User: Here is my target, a bacterial CBS domain-containing protein: MKPSQVNIVKMMIPKVSIALLHVNDTVRQGLEVMRYHGYTAIPVVDDKEGYLGSVTEGDFLRHILTTGKSDLKSHEQYRIGEIFRKDFCKPLPIYAPLNELVSVSFEQNFIPIVDDRNSFCGIVTRRSLIEALYLDEF

And my starting minibinder, 71 residues long: SYSYSDTVLIFEFLMDTFERIGDENLKPLEEELKRLGEEFKRTGIMTKEFRKVLKDSAKTLLENAYKLPPK

Co-folded model of the target and the binder:
């Protein structure tokens, strides 16, 4: 029990430290956030902070190509909810065991963490996982 | 501390991270980790040498994490 339990909170980059987008944010706003963001995806949440999915640079590119509009101002009329992907970044619960965290990390470097109500809590990255392991005692 | 199965999992995770970074300058540490980790898998014995290489590997990989691909 205790030796096999990993406190995901120690490995998580908390929500307050992360750029995120709301489903009703404009695509213009999303492009500006993506410009400053160093992750492969940005979490997308609803108005109750529930995790909906993630949006990538490729999603923005596809949107630009589909609409034919390359200027930033034109993307004020489109919403993130029109472009994000529900199945791109699989979330894990905050109580997820280490083996599940590591298994998902082989497939994605960006792991959204949710509570039992699907509220977005933060993310685990390969870097944040390594940092937690380094600070722990073997 | 970590169980046998969790330790093996951590070892394999660190090995995967070395592979994803792909920096030849890290090969000596990667090879040492591999040798001691495979020995741990066979014996179940957490030696001082293995504990040290796990810690050194985590530190080194953290210092080189900026080299990881975005996805």
């Amino acid at each position: 029990m205790k030796p096999s339990q990993v406190n995901i909170v120690k490995m998580m980059i908390p929500k307050v430290s992360i750029a995120l987008l709301h489903v009703n944010d404009t695509v213009r706003q999303g492009l500006e956030v993506m410009r400053y963001h160093g992750y492969t995806a940005i979490p997308v949440v609803d108005d109750k902070e529930g995790y909906l999915g993630s949006v990538t640079e490729g999603d923005f590119l596809r949107h630009i190509l589909t609409t034919g509009k390359s200027d930033l101002k034109s993307h004020e009329q489109y919403r993130i909810g029109e472009i994000f992907r529900k199945d791109f970044c699989k979330p894990l619960p905050i109580y997820a065991p280490l083996n599940e965290l590591v298994s998902v990390s082989f497939e994605q470097n960006f792991i959204p963490i949710v509570d039992d109500r699907n509220s977005f809590c933060g993310i685990v990255t390969r870097r944040s996982l390594i940092e937690a392991l380094y600070l722990d005692e073997f | 501390s970590y169980s046998y199965s969790d330790t093996v999992l951590i070892f394999e995770f660190l090995m995967d991270t070395f592979e994803r970074i792909g920096d030849e300058n890290l090969k000596p540490l990667e090879e040492e980790l591999k040798r001691l980790g495979e020995e741990f898998k066979r014996t179940g014995i957490m030696t001082k040498e293995f504990r040290k290489v796990l810690k050194d590997s985590a530190k080194t990989l953290l210092e080189n994490a900026y080299k990881l691909p975005p996805k």

Where does it sit?

Advisor: Binder helices 1 and 3 lie against a largely helical surface. Binder Phe13 nestles among target Val102, Leu129, Ile130 and Leu133, while binder Asp16 forms a salt bridge with target Arg126. Helix 3 follows the target from Arg127 to Phe138. Every structure and outcome here is a computed prediction rather than a laboratory measurement.

User: Call the best design so far the template. Would Lys48→Pro make the binder better?

Advisor: Probably not; predicted binding looks unchanged. Neither residue keeps a contact with the target from this spot in helix 3, so the template stays.

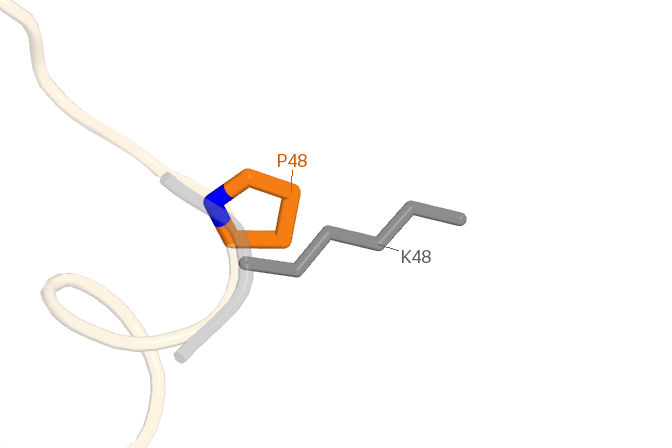
Lys48→Pro, with the old side chain gray and the new orange; target residues, blue in close-ups, are too distant to appear. The close-ups each come from a single predicted structure, whose polar contacts are dashed; the description keeps to bonds found in a majority of the models.

User: Is Phe13→Leu a gain or a loss?

Advisor: Seemingly neither; the prediction is a wash. Leucine retains target Arg126 and Leu129 but gives up Val102, Ile130 and Leu133. Binder Leu14 and Tyr2 pick up the latter two, perhaps compensating.

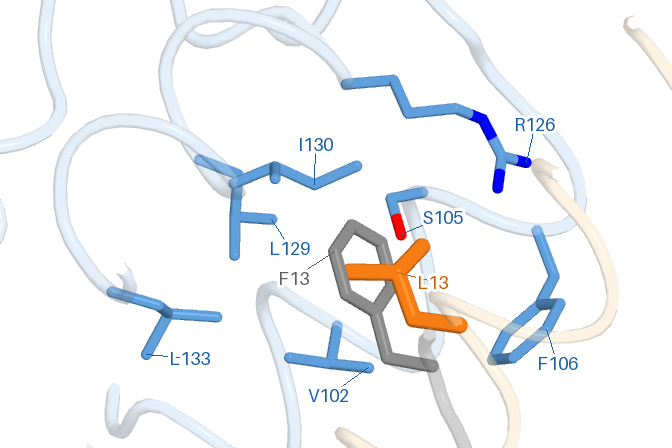
Phe13→Leu beside target Val102, Arg126, Leu129, Ile130 and Leu133.

User: Does Leu54→Phe/Lys55→His push affinity up or down?

Advisor: Neither direction, as modelled. Position 54 lets go of target Phe138. His55 still leans on target Tyr134 but lacks lysine's hydrogen bonds to the target backbone, suggesting those are dispensable.

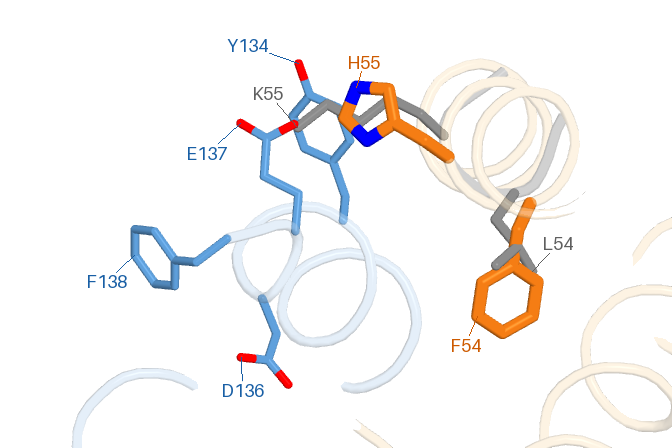
Leu54→Phe/Lys55→His near target Tyr134, Asp136 and Phe138.

User: Would Arg20→Gln bind better or worse than the template?

Advisor: About the same, by prediction. Glutamine removes a positive charge beside target Arg126 but loses a hydrogen bond to the backbone of target Phe106. The effects may cancel.

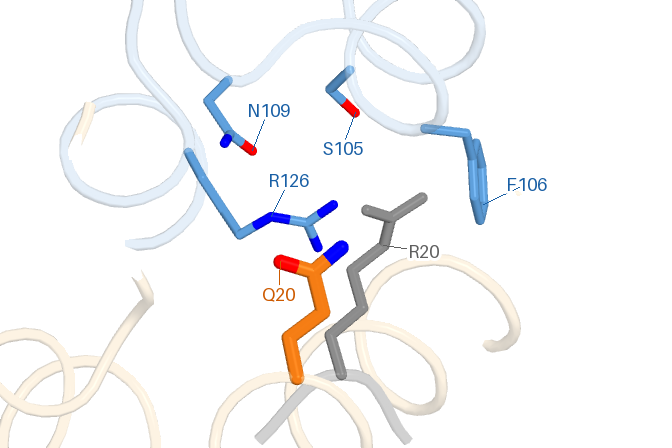
Arg20→Gln near target Phe106 and Arg126.

User: Suppose Lys59→Val were introduced. What would happen?

Advisor: Predicted binding weakens sharply. Lys59 rests against target Tyr134, whereas the variant cannot be placed reliably, leaving no contacts to interpret. Valine branches at its beta carbon, which may unsettle helix 3.

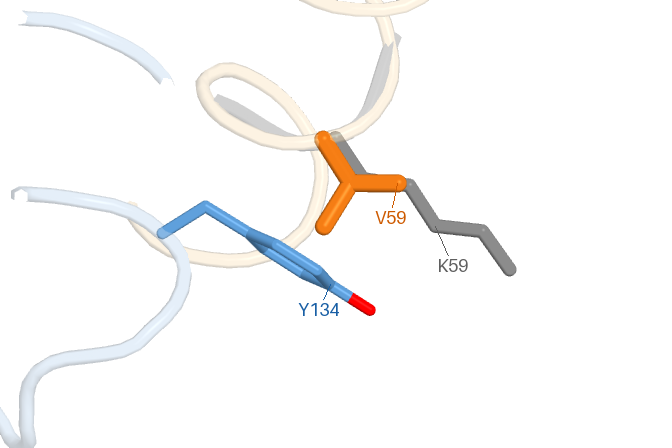
Lys59→Val by target Tyr134, with the variant laid onto the template's pose.

User: Would Asp6→Lys make the binder better?

Advisor: Probably not; it looks unchanged in the prediction. Aspartate touches target Leu98, while lysine finds no lasting partner, so charge here seems to matter little.

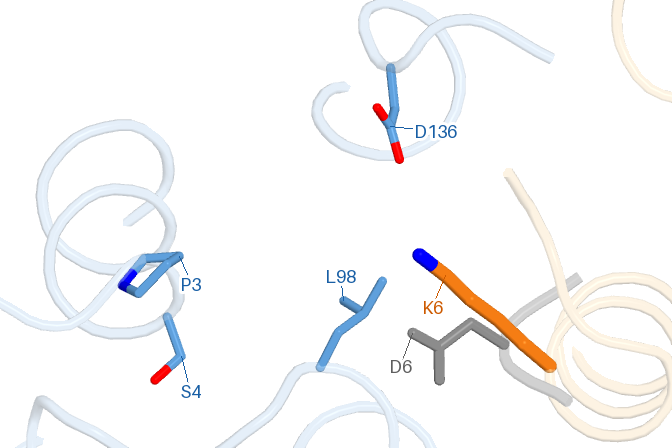
Asp6→Lys near target Leu98 and Asp136.

User: Is Glu12→Lys/Thr17→Ser a gain or a loss?

Advisor: A predicted gain, and this variant becomes the template. Position 12 only grazes target Phe106, before and after. Ser17 keeps threonine's hydrogen bond to target Arg126 but sheds its packing there and on Ile130. Elsewhere, binder Asp6 gains a hydrogen bond to target Asn99, and binder Ala58 meets target Leu133. These shifts don't clearly explain the gain, and neither mutation can be credited alone.

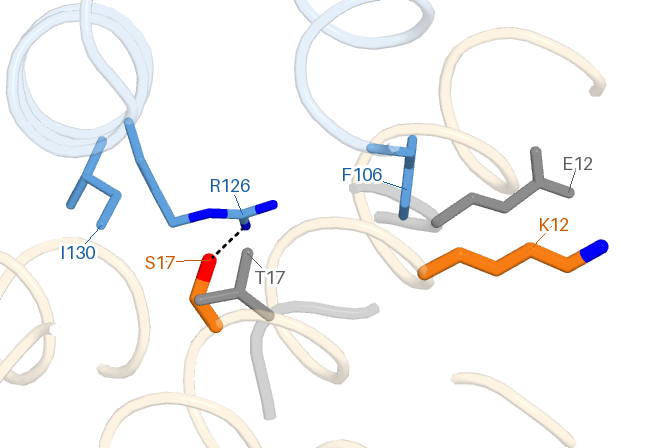
Glu12→Lys/Thr17→Ser with target Phe106, Arg126 and Ile130.

User: Does Phe13→Met/Asp16→Trp push affinity up or down?

Advisor: Far down, as predicted. No dependable pose emerges. The variant removes both the ring in the target's hydrophobic patch and the charge paired with target Arg126; either loss, or tryptophan's bulk, could be responsible.

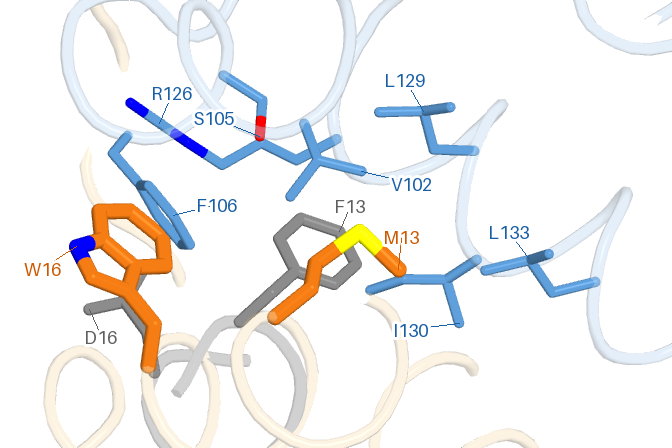
Phe13→Met/Asp16→Trp among target Val102, Phe106, Arg126 and Leu129.

User: Would Phe13→Tyr/Arg20→Lys bind better or worse than the template?

Advisor: Neither; computed binding is similar. Tyrosine keeps most of phenylalanine's contacts, losing target Leu133 but hydrogen-bonding to Ser105. Lys20 still puts a positive charge beside target Arg126.

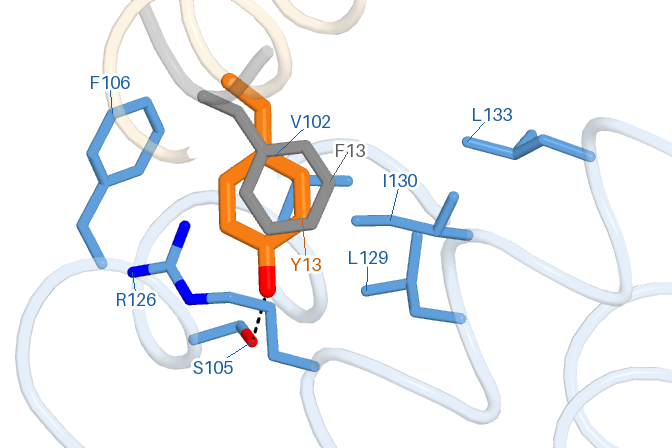
Phe13→Tyr among target Val102, Ser105, Phe106 and Leu133.

User: Suppose Lys59→Ile/Leu68→Glu were introduced. What then?

Advisor: Binding is expected to weaken greatly. Ile59 still touches target Tyr134, but Glu68 loses leucine's packing against target Arg126. That loss may matter, as may another beta-branched residue at 59; this pair cannot separate them.

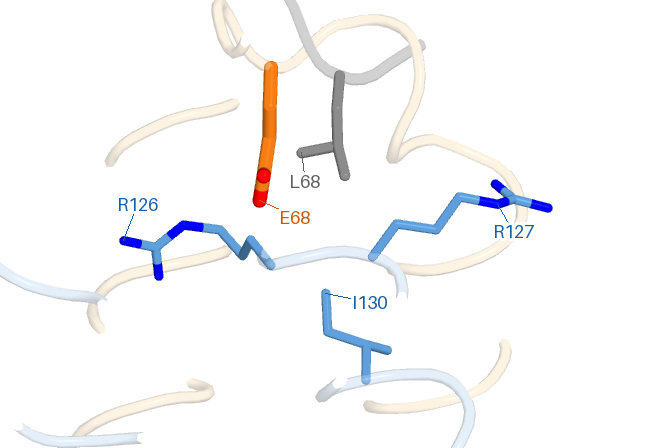
Leu68→Glu near target Arg126, Arg127 and Ile130.

User: Would Lys71→Met make the binder better?

Advisor: Probably, yes: predicted binding improves, and Met71 joins the template. Lysine offers only a backbone hydrogen bond to target Thr40. Methionine keeps that, adds one between the two backbones, and settles among target Ile18, Tyr39, Pro43, Phe110 and Ile123. Its flexible, uncharged side chain plausibly suits this greasy pocket better. Binder Pro70 also comes against target Tyr39.

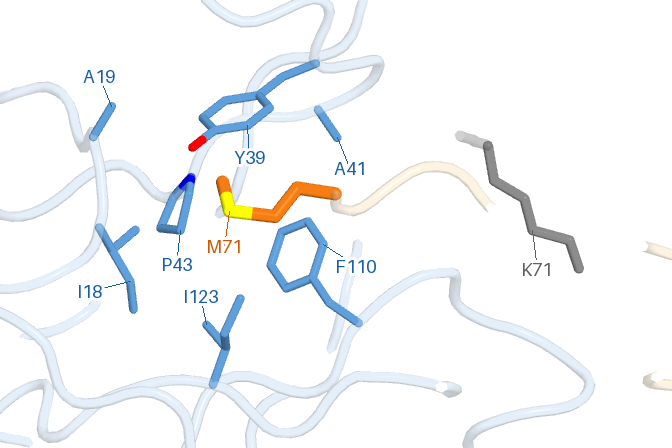
Lys71→Met among target Ile18, Tyr39, Pro43, Phe110 and Ile123, with the old binder laid onto the new pose.

User: Is Leu54→Glu a gain or a loss?

Advisor: Seemingly a wash, as modelled. Glutamate lies against target Phe138 as leucine does, so this contact apparently needs no strongly hydrophobic residue.

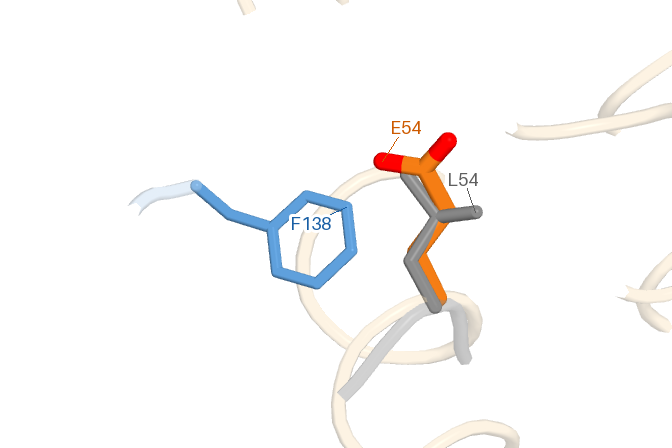
Leu54→Glu beside target Phe138.

User: Does Ile10→Pro/Lys55→Ala push affinity up or down?

Advisor: Down, in the prediction. Pro10 still touches target Leu133, but proline may distort helix 1. Ala55 merely brushes target Tyr134, losing the hydrogen bond there and the Phe138 contact. Binder Tyr2 also releases target Leu98 and Asp136. Either mutation could contribute.

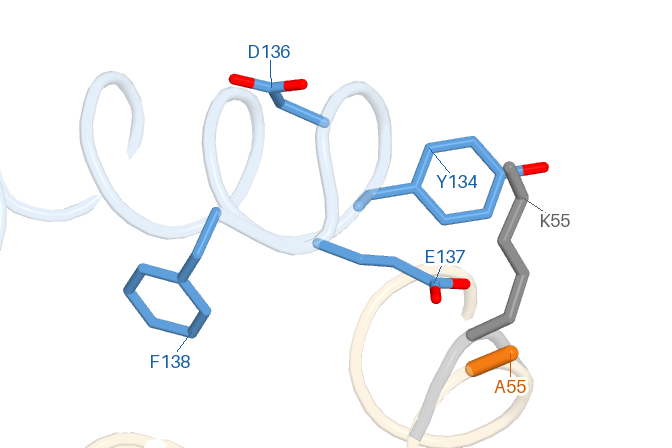
Lys55→Ala near target Tyr134 and Phe138.

User: Would Ser1→Thr/Leu9→Trp bind better or worse than the template?

Advisor: About the same, as computed. Position 1 hardly engages either way. Trp9 touches target Asn99 and Val102 just as leucine does, its extra bulk finding no new partner.

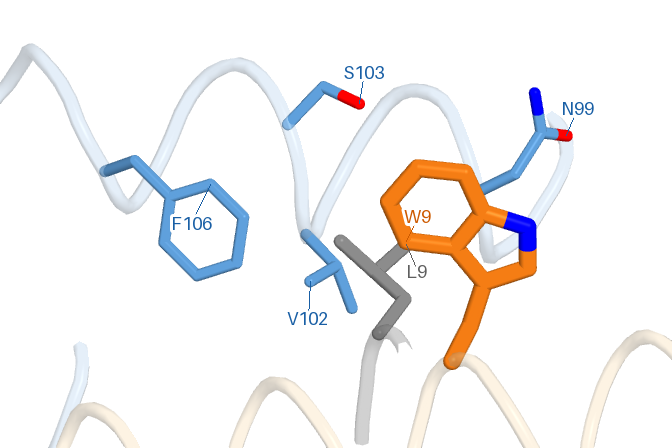
Leu9→Trp beside target Asn99 and Val102.

User: Suppose Pro70→Ser were introduced. What would happen?

Advisor: Probably little change in predicted binding. Serine trades proline's packing on target Tyr39 for glancing contacts around Phe110 and Thr125, so the proline ring appears optional.

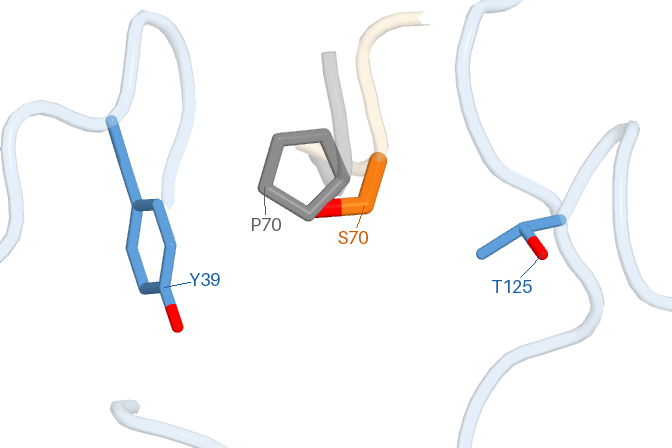
Pro70→Ser near target Tyr39 and Thr125.

User: Would Ser1→Gln/Lys55→Met make the binder better?

Advisor: Probably not; the prediction looks far worse. The binder adopts a different pose: Met55 meets target Gly68 instead of Tyr134 and Phe138, and Gln1 makes backbone hydrogen bonds with target Asp71 and Leu72. The contacts don't explain why it moves.

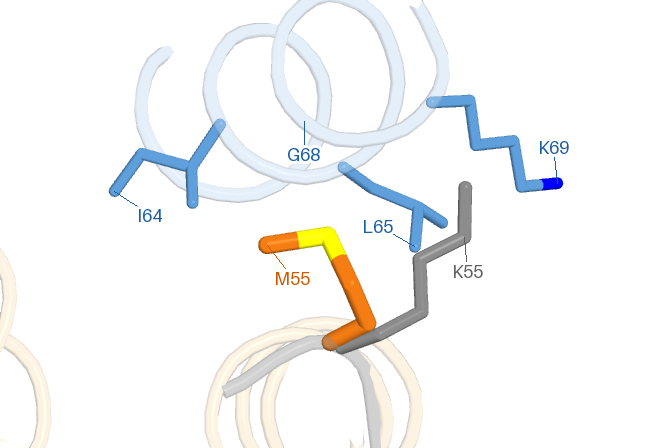
Lys55→Met near target Ile64, Leu65, Gly68 and Lys69, with the old binder laid onto the new pose.

User: Is Asp16→Trp alone a gain or a loss?

Advisor: Seemingly a loss of predicted affinity. Tryptophan lies against target Phe106 and Arg126 but cannot form aspartate's salt bridge. Binder Ser17 and Arg20 also lose their hydrogen bonds to target Arg126 and Phe106, respectively. Packing seems a poor substitute for this polar network.

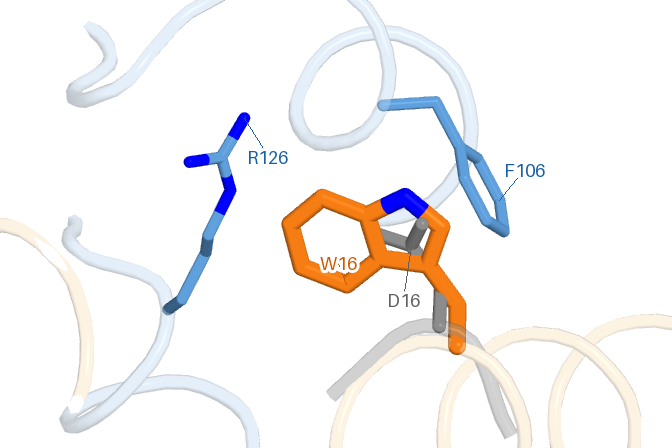
Asp16→Trp beside target Phe106 and Arg126.

User: Does Ser1→Ala/Lys55→Tyr push affinity up or down?

Advisor: Neither direction, the prediction suggests. Position 1 stays peripheral. Like lysine, Tyr55 touches and hydrogen-bonds to target Tyr134, while exchanging Phe138 for Glu137, apparently an even trade.

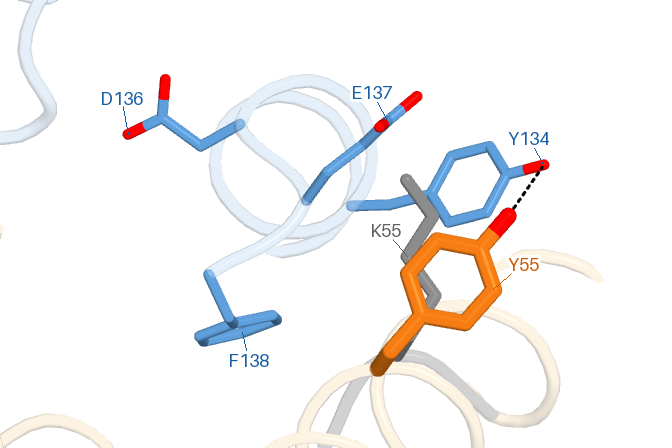
Lys55→Tyr near target Tyr134, Glu137 and Phe138.

User: Which design comes out best?

Advisor: The one carrying Glu12→Lys/Thr17→Ser/Lys71→Met, predicted to bind far better than the start, with a confidently modelled interface: SYSYSDTVLIFKFLMDSFERIGDENLKPLEEELKRLGEEFKRTGIMTKEFRKVLKDSAKTLLENAYKLPPM

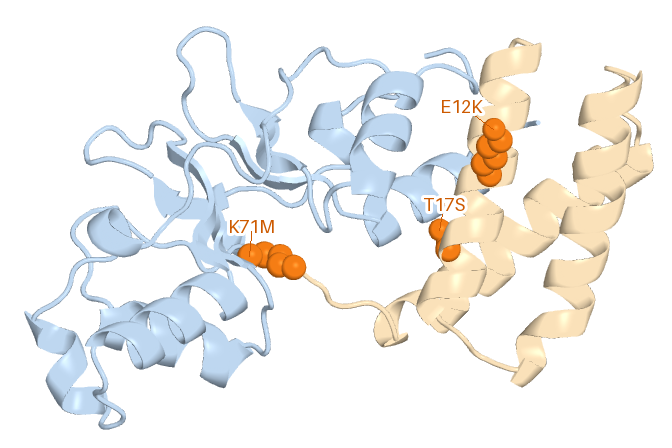
The whole complex, target pale blue and binder pale orange, with binder Lys12, Ser17 and Met71 as orange spheres.

User: What does this target want from a binder?

Advisor: The predictions favor two hydrophobic anchors: methionine at binder position 71, in the pocket around target Tyr39 and Phe110, and a nonpolar or aromatic residue at 13, where phenylalanine, leucine and tyrosine all serve. At target Arg126, they favor binder Asp16 for the salt bridge and a small hydrogen-bonding residue at 17, though serine's benefit appears only together with Lys12. Binder Leu61, Leu62 and Leu68 add packing along target Arg126 to Glu131, and binder Lys55 and Lys59 contact target Tyr134.

Binder positions 6, 9, 20, 48, 54 and 70 tolerate the substitutions tried, without gain. The predictions argue against valine at 59 and tryptophan at 16. Isoleucine at 59, glutamate at 68, proline at 10, methionine at 13, glutamine at 1, and alanine or methionine at 55 also warrant caution, though each appears only alongside another mutation.